Variants of a nanobody against Haloferax volcanii 6-phosphogluconate dehydrogenase

The starting design is a 127-residue nanobody with no well-defined position on its target, the NAD(+)-dependent, decarboxylating 6-phosphogluconate dehydrogenase (gndA) of Haloferax volcanii. The structures, and every judgment of how a mutation affects binding, are computed rather than measured.

Target sequence: MQLGVIGLGRMGRIVVDRVLDAGHEVVAFDLSAEAVAAAADAGAEPADSVADLVDRLGDDKRIWLMVPAGDAVDATLDDLDPHLDGDDVVVDGGNSHFEESVRRAEACSAAYLDCGTSGGPAGAELGFSLMVGGPQWAYDELTPVFDAVATGPDGHGHMGDSGSGHYVKMVHNGVEYALMQAYGEGFELLAEGRYDLDLESVAKTWNNGAVIRSWLLELCEEAFREEGSDLGDVDDHVAGGSTGTWTVQEALEQEVPVPLIYQSLAERFGSRADDRFSRRLANRLRYGFGRHEVARKDD

Starting nanobody: QVQLVETGGGLVQPGGSLRLSCTASGFTFSYYAMNWVRQAPGKGLEWLSLITWSGGSTYYADSVKGRFTISRDNAKNTLYLQMNSLQPDDTAVYFCARLTYKENPMGATRTVTFDVWGQGTQVTVSS

Modelled complex:
């Protein structure tokens, strides 16, 4: 089948390459001429604009977006929409908030699929996990493309109505936060505990038959191999948190308790602070309550 | 020497028009999407418009849509901004900027940034 791809960063190029390797045709466009030329060298048909890309596609257009979340998605859709109708399909493979994906699906002249994409740069070799929301017929039409981009036939699925793909991906990232925190706490206990352990060996052993095996645990093993069991000079400041914040906000709105996900997000926020007002007040209240404790050092 | 130089600013009355030019040197101009950005007195930077490397697509901020037109001449290495129906709140320093991408080395995210800027040209809309 013929697929238009708009956005040729690292992730967009993986989509192009995998779709081409599966024997499909690709028309590719990006704001960088260098990125378009590189995709053409790989076998894609280059386009020099969104309009040119649309003209090169036949009837019943199928277009995959891999552009930065936010205004870039809306700008790209505005440019596409005069050329689209209800027989066309647009896949948003980016990381938009699910409510933005619902809004876009309602506004788009084509069928709109929100596609949560997991696997990062490793998707080039392994393929992605794809969580797709939107019309069932549009998902079914794109199954050959999803088969090519995903890890295999079970690496993609129709989650539900518009927005459900990015919604499920958001929750996946919330769970990921909780798992990262849990592994971090466990390995910290082992590192600071009563035994002198090789943490690379522990992670390897756990990941070969234990019930907590995971890709995250493979990354733990790799980190200990590369940095040592003490993690060398790796800093304890943890950045990010937008999708974890979205997950917690949604959980509060739906009144679904997610204490582990919430706590993991709070630990990230705490990692950025080195002087906490709350702790200073708590310490002062201990002096106020037990007013002789401060003088005990002089006693 | 990678360089962008804006010209064409000046004083204009409300309702008037100006055409800004940005001349590029030291790089292959036709490989890059180009932008106009402005900074009003005492305010932050405001993105105005983008044109693709071929000139095939153009994008505008809502504040200027319908009044401003971005264009380029790749043979002359020149970017243009046609500004019509100018109002006093269009008073600003106007910059051209070259678009590039920055990939998150740990993640699948890609961000847009501006790696080369001109020195800017002043546009003043006053009666």
């Amino acid at each position: 089948m013929q697929l238009g791809v708009i956005g040729l960063g690292r992730m967009g190029r993986i989509v192009v390459d995998r779709v081409l390797d599966a024997g499909h045709e690709v028309v590719a466009f990006d704001l960088s001429a260098e990125a378009v030329a590189a995709a053409a060298d790989a076998g894609a048909e280059p386009a020099d604009s969104v309009a040119d890309l649309v003209d090169r596609l036949g009837d019943d257009k199928r277009i995959w977006l891999m552009v930065p979340a936010g205004d870039a998605v809306d700008a790209t859709l505005d440019d596409l929409d005069p050329h689209l109708d209800g027989d066309d399909v647009v896949v948003d493979g980016g990381n938009s908030h699910f409510e933005e994906s619902v809004r876009r699906a309602e506004a788009c002249s084509a069928a709109y699929l929100d596609c949560g994409t997991s696997g990062g740069p490793a998707g080039a070799e392994l393929g992605f996990s794809l969580m797709v929301g939107g019309p069932q017929w549009a998902y079914d039409e794109l199954t050959p493309v999803f088969d090519a981009v995903a890890t295999g036939p079970d690496g993609h699925g129709h989650m539900g109505d518009s927005g459900s793909g990015h919604y499920v991906k958001m929750v996946h990232n919330g769970v990921e936060y909780a798992l990262m925190q849990a592994y971090g706490e466990g390995f910290e206990l082992l590192a600071e505990g009563r035994y002198d352990l090789d943490l690379e060996s522990v992670a390897k052993t756990w990941n070969n038959g234990a019930v907590i095996r995971s890709w995250l645990l493979e990354l733990c093993e790799e980190a200990f191999r590369e940095e040592g069991s003490d993690l060398g000079d790796v800093d304890d400041h943890v950045a990010g948190g937008s999708t974890g914040t979205w997950t917690v906000q949604e959980a509060l709105e739906q009144e679904v308790p997610v204490p582990l996900i919430y706590q993991s997000l709070a630990e990230r926020f705490g990692s950025r602070a080195d002087d906490r007002f709350s702790r200073r007040l708590a310490n002062r209240l201990r002096y106020g309550f037990g007013r002789h404790e401060v003088a005990r050092k002089d006693d | 020497q990678v360089q962008l130089v804006e010209t064409g600013g000046g004083l204009v009355q409300p309702g008037g028009s100006l055409r800004l030019s940005c001349t590029a040197s030291g790089f292959t101009f036709s490989y890059y999407a180009m932008n106009w950005v402005r900074q009003a007195p005492g305010k932050g930077l405001e993105w105005l418009s983008l044109i693709t490397w071929s000139g095939g697509s153009t994008y505008y901020a809502d504040s200027v849509k319908g009044r401003f037109t971005i264009s380029r001449d790749n043979a002359k290495n020149t970017l243009y901004l046609q500004m019509n129906s100018l109002q006093p709140d269009d008073t600003a320093v106007y910059f051209c900027a070259r678009l590039t991408y920055k990939e998150n080395p740990m993640g699948a995210t890609r961000t847009v940034t501006f790696d080369v800027w001109g020195q800017g040209t002043q546009v003043t809309v006053s009666s």

Numbering runs sequentially along each chain, without an antibody scheme. Each variant is made from, and compared with, the parent sequence, meaning the best design so far.

The Y59F variant, in CDR2, is predicted to be inconsequential. The phenylalanine is modelled against target helix residues A75 and D79, but its ring has no donor for the aspartate, which may limit what the contact is worth. The starting design remains the parent.

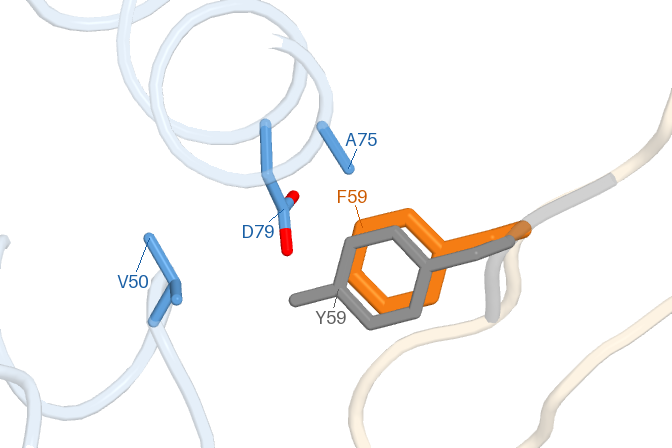
Y59F, with the old side chain in gray, the new one in orange, and target V50, A75 and D79 in blue. In every panel, a dashed line is a polar contact in that particular model; a bond that most other predictions lack is treated as absent in the text.

For Y59H, the predicted outcome is improved engagement of the target. The nanobody now has a defined pose, with H59 resting on target A75 and hydrogen bonding to target D79. A smaller ring with an NH donor plausibly suits this pairing of a methyl group and a carboxylate. This becomes the parent sequence.

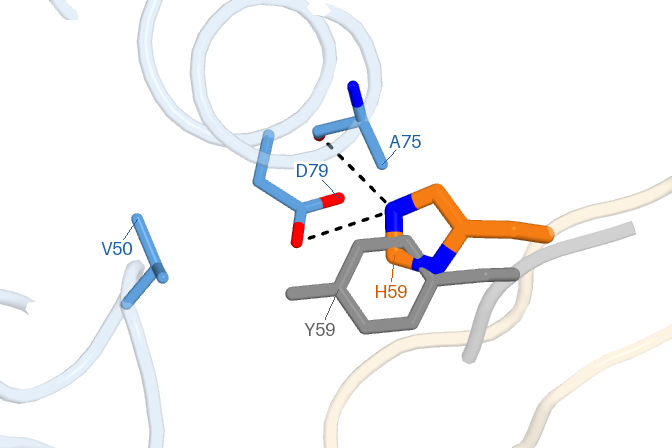
Y59H beside target V50, A75 and D79.

Computationally, the binder carrying Y31V in CDR1 and Y101N in CDR3 binds far less favorably than the parent. Binder Y31 had lain against target A33, with a hydrogen bond between their backbones, while Y101 covered target L31 and P68. With both rings gone the binder cannot be placed reliably, though the pair does not separate their contributions.

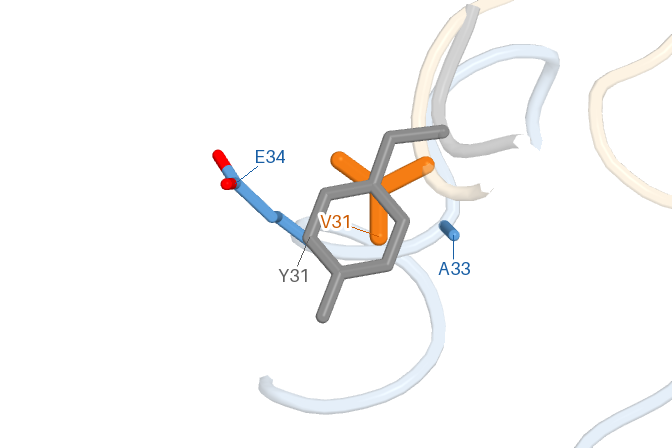
Y31V beside target A33 and E34.

The complex bearing Y31F and the CDR3 mutation N104L is predicted to be looser than the parent's. F31 keeps the tyrosine's contacts with target A33, and neither residue at 104 touches the target consistently. Elsewhere, binder L50 reaches target L31 and Y101 engages target D30, but binder S57 loses its hydrogen bond to target D79. The contacts at the mutated positions do not explain the decline.

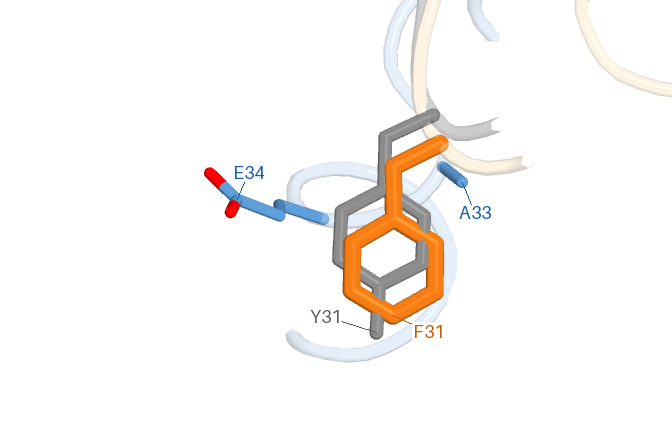
Y31F beside target A33 and E34.

Applied to this binder, Y101P is predicted to be highly detrimental. The ring that covered target L31 and P68 is gone, and so is any dependable pose. Proline also removes a backbone NH and restricts the loop, so both packing and CDR3 shape may suffer.

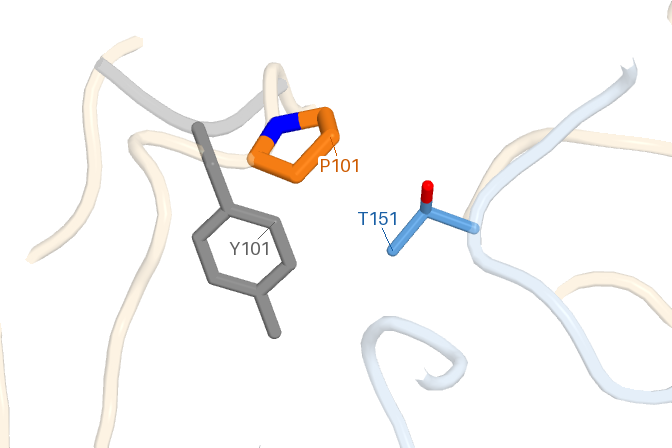
Y101P, with the old binder laid onto the new pose and target T151 drawn.

Where A33G is made in CDR1, the modelled affinity falls steeply. The binder's alanine had set its methyl group against target L31, and with glycine the placement becomes uncertain. That small hydrophobic contact may matter a good deal, or glycine may leave the backbone too flexible.

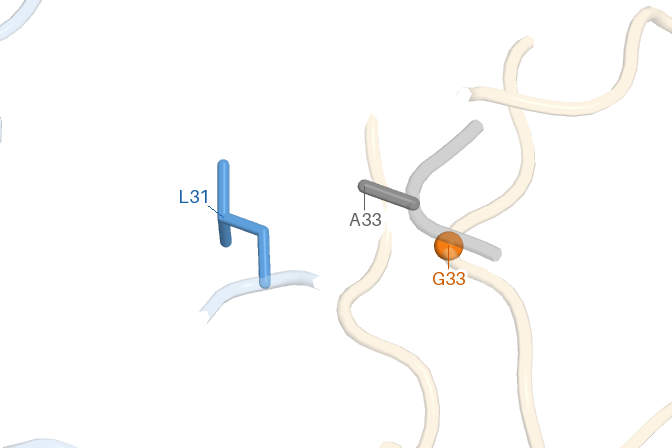
Binder A33G beside target L31.

The H59E variant is computed to be strongly detrimental. Histidine had touched target A75 and bonded to target D79, whereas the glutamate variant finds no settled orientation. Repulsion from placing a second carboxylate next to D79 is a likely cause.

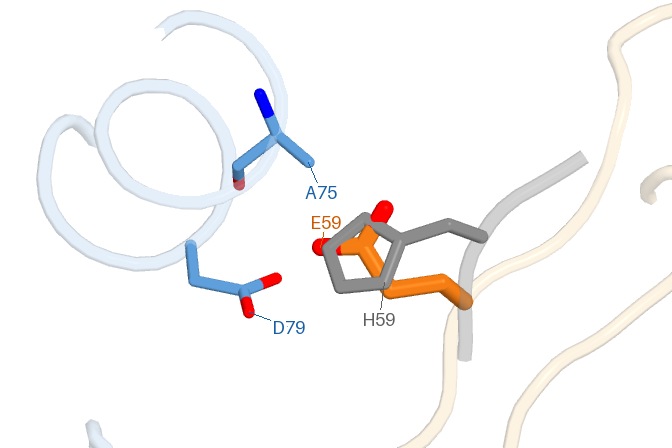
H59E beside target A75 and D79.

The predicted outcome of Y101F with A108G, both in CDR3, is a large improvement. F101 covers target L31 and P68 as the tyrosine did, while G108 only grazes target M11, where the alanine had pressed against it. Nearby, binder T109 now meets target M66 and V67, and V112 meets target P68. Shedding a hydroxyl and a methyl may let the loop settle onto this hydrophobic surface, but neither mutation is tested alone. Both are carried forward.

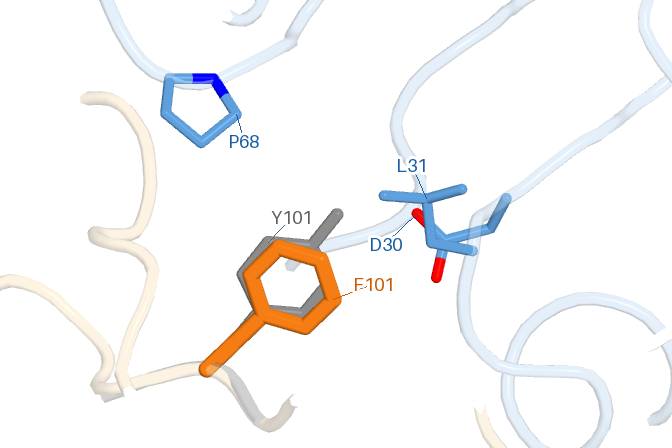
Y101F among target D30, L31 and P68.

Computationally, the binder carrying W53N in CDR2 binds much less favorably than its parent. The tryptophan had spread across target F29, L31, S32, A33 and D48 and hydrogen bonded to the backbone of target D30. Asparagine merely brushes target L31 and A33. Binder Y31 also lets go of target A33, and S54 loses its bond to the target D48 backbone, so the indole seems to brace its neighbors. New contacts from H59 to target D79 and from E103 to target G9 do not compensate.

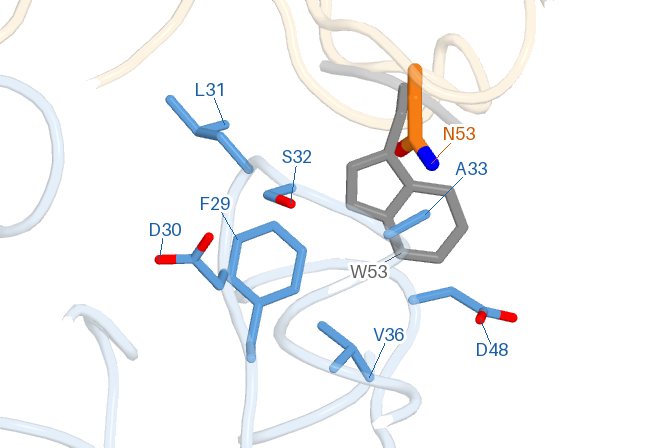
W53N among target F29, D30, L31, S32, A33, V36 and D48.

The complex with the binder bearing A33E is expected to be far looser than the parent's. A long, charged side chain replaces the methyl group that touched target L31, and no reliable arrangement emerges. Taken with the glycine result, this suggests a snug site suited to a small nonpolar side chain.

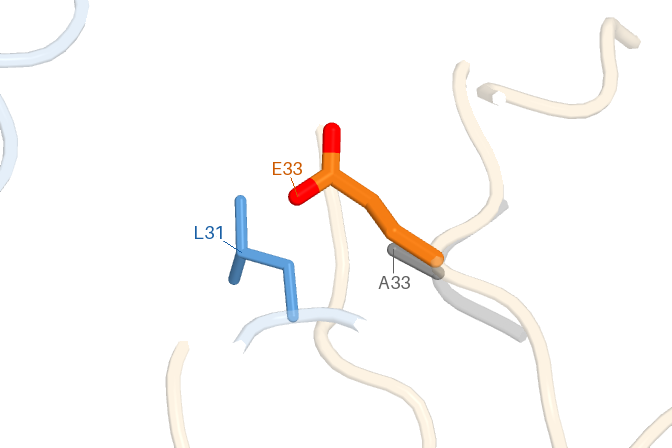
Binder A33E beside target L31.

Applied together in CDR3, M106L and V112F are predicted to be neutral. L106 skims target G120 and P121, much as methionine skimmed P121. F112 extends the valine's contact with target P68 to L31 and A72, and the loop gains contacts with target G9, R10 and S32. However, F101 comes off target P68 and T109 off target M66, so the larger ring may simply redistribute the packing. The parent is unchanged.

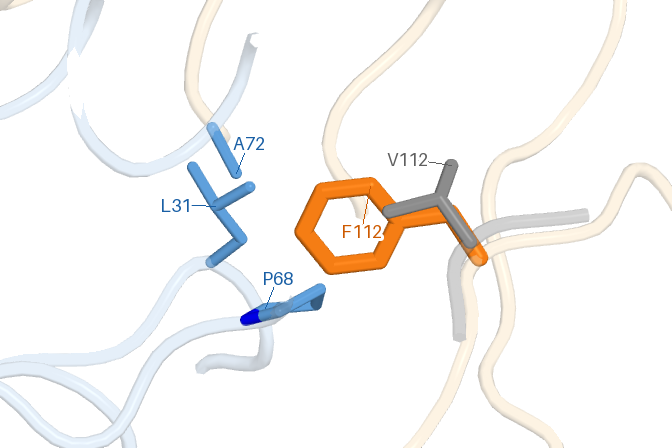
V112F among target L31, P68 and A72.

Where M106Y and V112I are made, the predicted affinity climbs slightly. Y106 has no persistent contact, where methionine lightly touched target P121, and I112 sits on target P68 as valine did. Isoleucine may fill that spot a little better, but the contacts do not show which mutation helps. The pair joins the parent sequence.

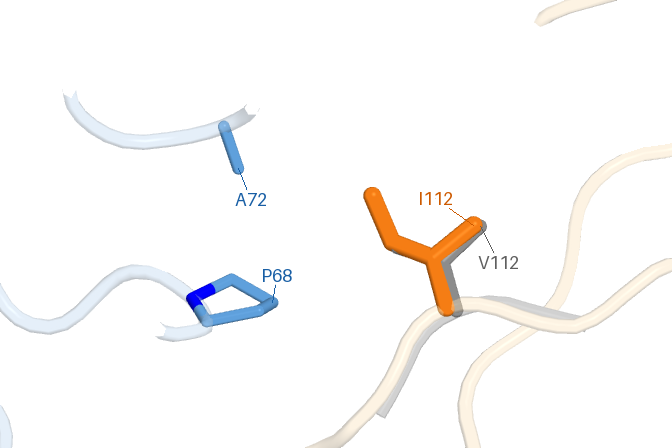
V112I beside target P68 and A72.

The variant with W53Y and the CDR3 mutation E103Q is computed to be severely detrimental. Tyrosine covers the same target residues as tryptophan but lacks the hydrogen bond to the target D30 backbone. E103 had lain along target R10 and bonded to its backbone, whereas glutamine hardly reaches it. Binder A33 and T52 also leave target L31, and Y31 loses its backbone bond to target A33. Either mutation could be responsible, although W53N has already shown position 53 to be sensitive.

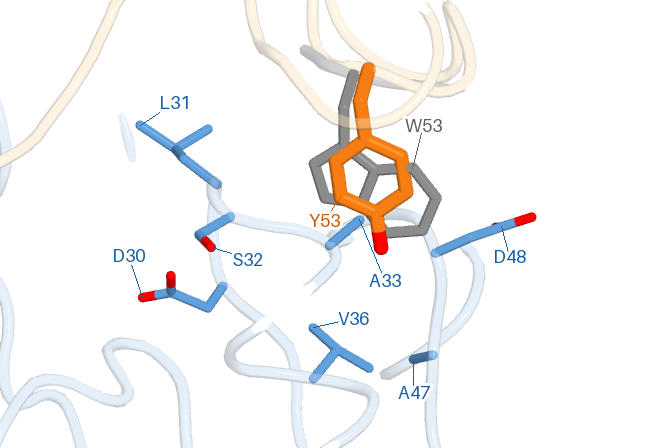
W53Y among target D30, L31, S32, A33, V36, A47 and D48.

For H59A with G107Y in CDR3, the predicted outcome is essentially no change, and the parent stays. Alanine gives up target A75 and D79, and S57 also loses its bond to D79. Y107 grazes target M11, G120 and P121 as glycine did, and just reaches E176. Meanwhile binder T52 shifts from target L31 to F29, W53 adds target V36, and E103 trades its bond to the target R10 backbone for a salt bridge. The bonds to D79 thus look dispensable here, or else are offset by these gains.

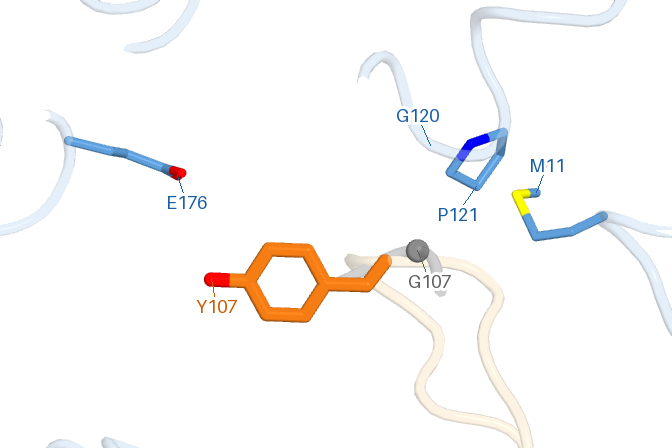
G107Y near target M11, G120, P121 and E176.

Computationally, the binder carrying Y106M and G107N binds comparably to the parent, which is retained. Methionine regains its faint contact with target P121, and N107, like glycine, only skirts target M11, G120 and P121. Gains at target F29 and V36 and a salt bridge from E103 to target R10 may balance the departure of binder A33 and T52 from target L31 and of F101 from target P68.

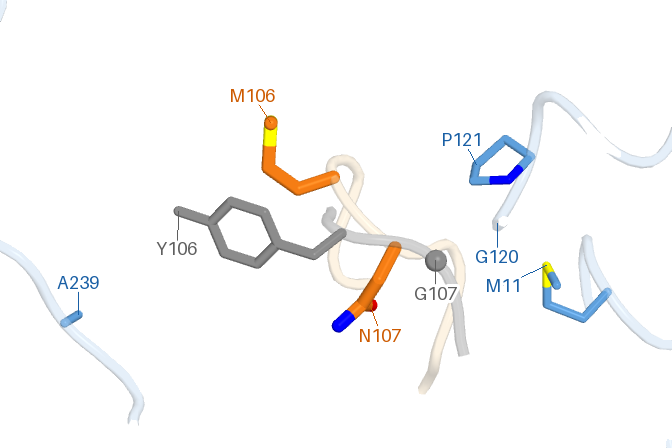
G107N and Y106M near target M11, G120, P121 and A239.

The complex bearing G107T and T109Y is predicted to be slightly tighter than the parent's. T107 keeps the glycine's glancing contacts. Where T109 touched target M66 and V67, tyrosine lies against target M11, M66, G94 and N95 and hydrogen bonds to the backbone of target G93. E103 again exchanges its bond to the target R10 backbone for a salt bridge. A ring with a polar tip seems well suited to methionines beside a glycine-rich loop, though its effect is not isolated. Both mutations are kept.

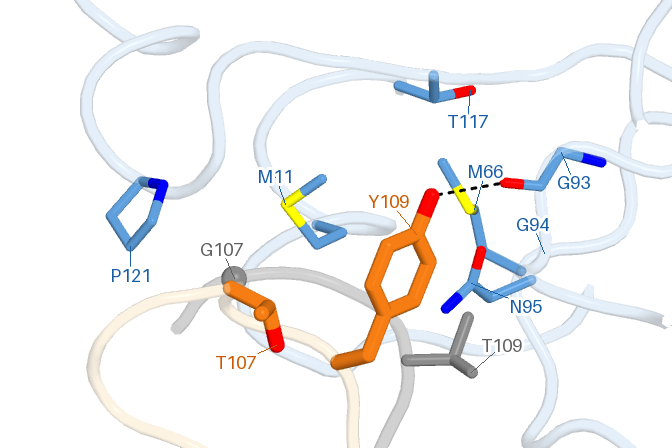
T109Y and G107T among target M11, M66, G93, G94, N95, T117 and P121.

That variant is the best of the series, carrying Y59H, Y101F, M106Y, G107T, A108G, T109Y and V112I. It is predicted to bind far better than the start, and its interface is modelled with confidence.

Final nanobody: QVQLVETGGGLVQPGGSLRLSCTASGFTFSYYAMNWVRQAPGKGLEWLSLITWSGGSTHYADSVKGRFTISRDNAKNTLYLQMNSLQPDDTAVYFCARLTFKENPYTGYRTITFDVWGQGTQVTVSS

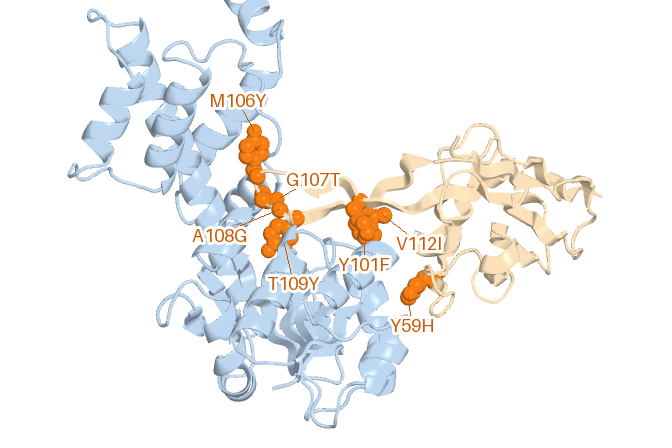
The final complex, with the target in pale blue, the binder in pale orange and side chains that differ from the start as orange spheres.

The predictions favor a binder that surrounds target L31, here with binder A33, T52, W53, L99 and F101. They prefer alanine at 33, tryptophan at 53 and an aromatic ring at 101. Polar contacts border this center: binder Y31 pairs its backbone with that of target A33, S54 bonds to the target D48 backbone, and R110 and E103 form salt bridges with target D30 and R10 respectively. Facing target D79, histidine at 59 fares better than tyrosine, although alanine is tolerated alongside G107Y.

In CDR3, the favored combination has phenylalanine at 101, glycine at 108, tyrosine at 109 against the target methionines, and isoleucine at 112 on target P68, with the caveat that each arrived with a second mutation. Positions 106 and 107 lie at the rim and accept varied side chains. The predictions argue against glycine or glutamate at binder 33, a small replacement for W53, an acid at 59, and losing the ring at 101.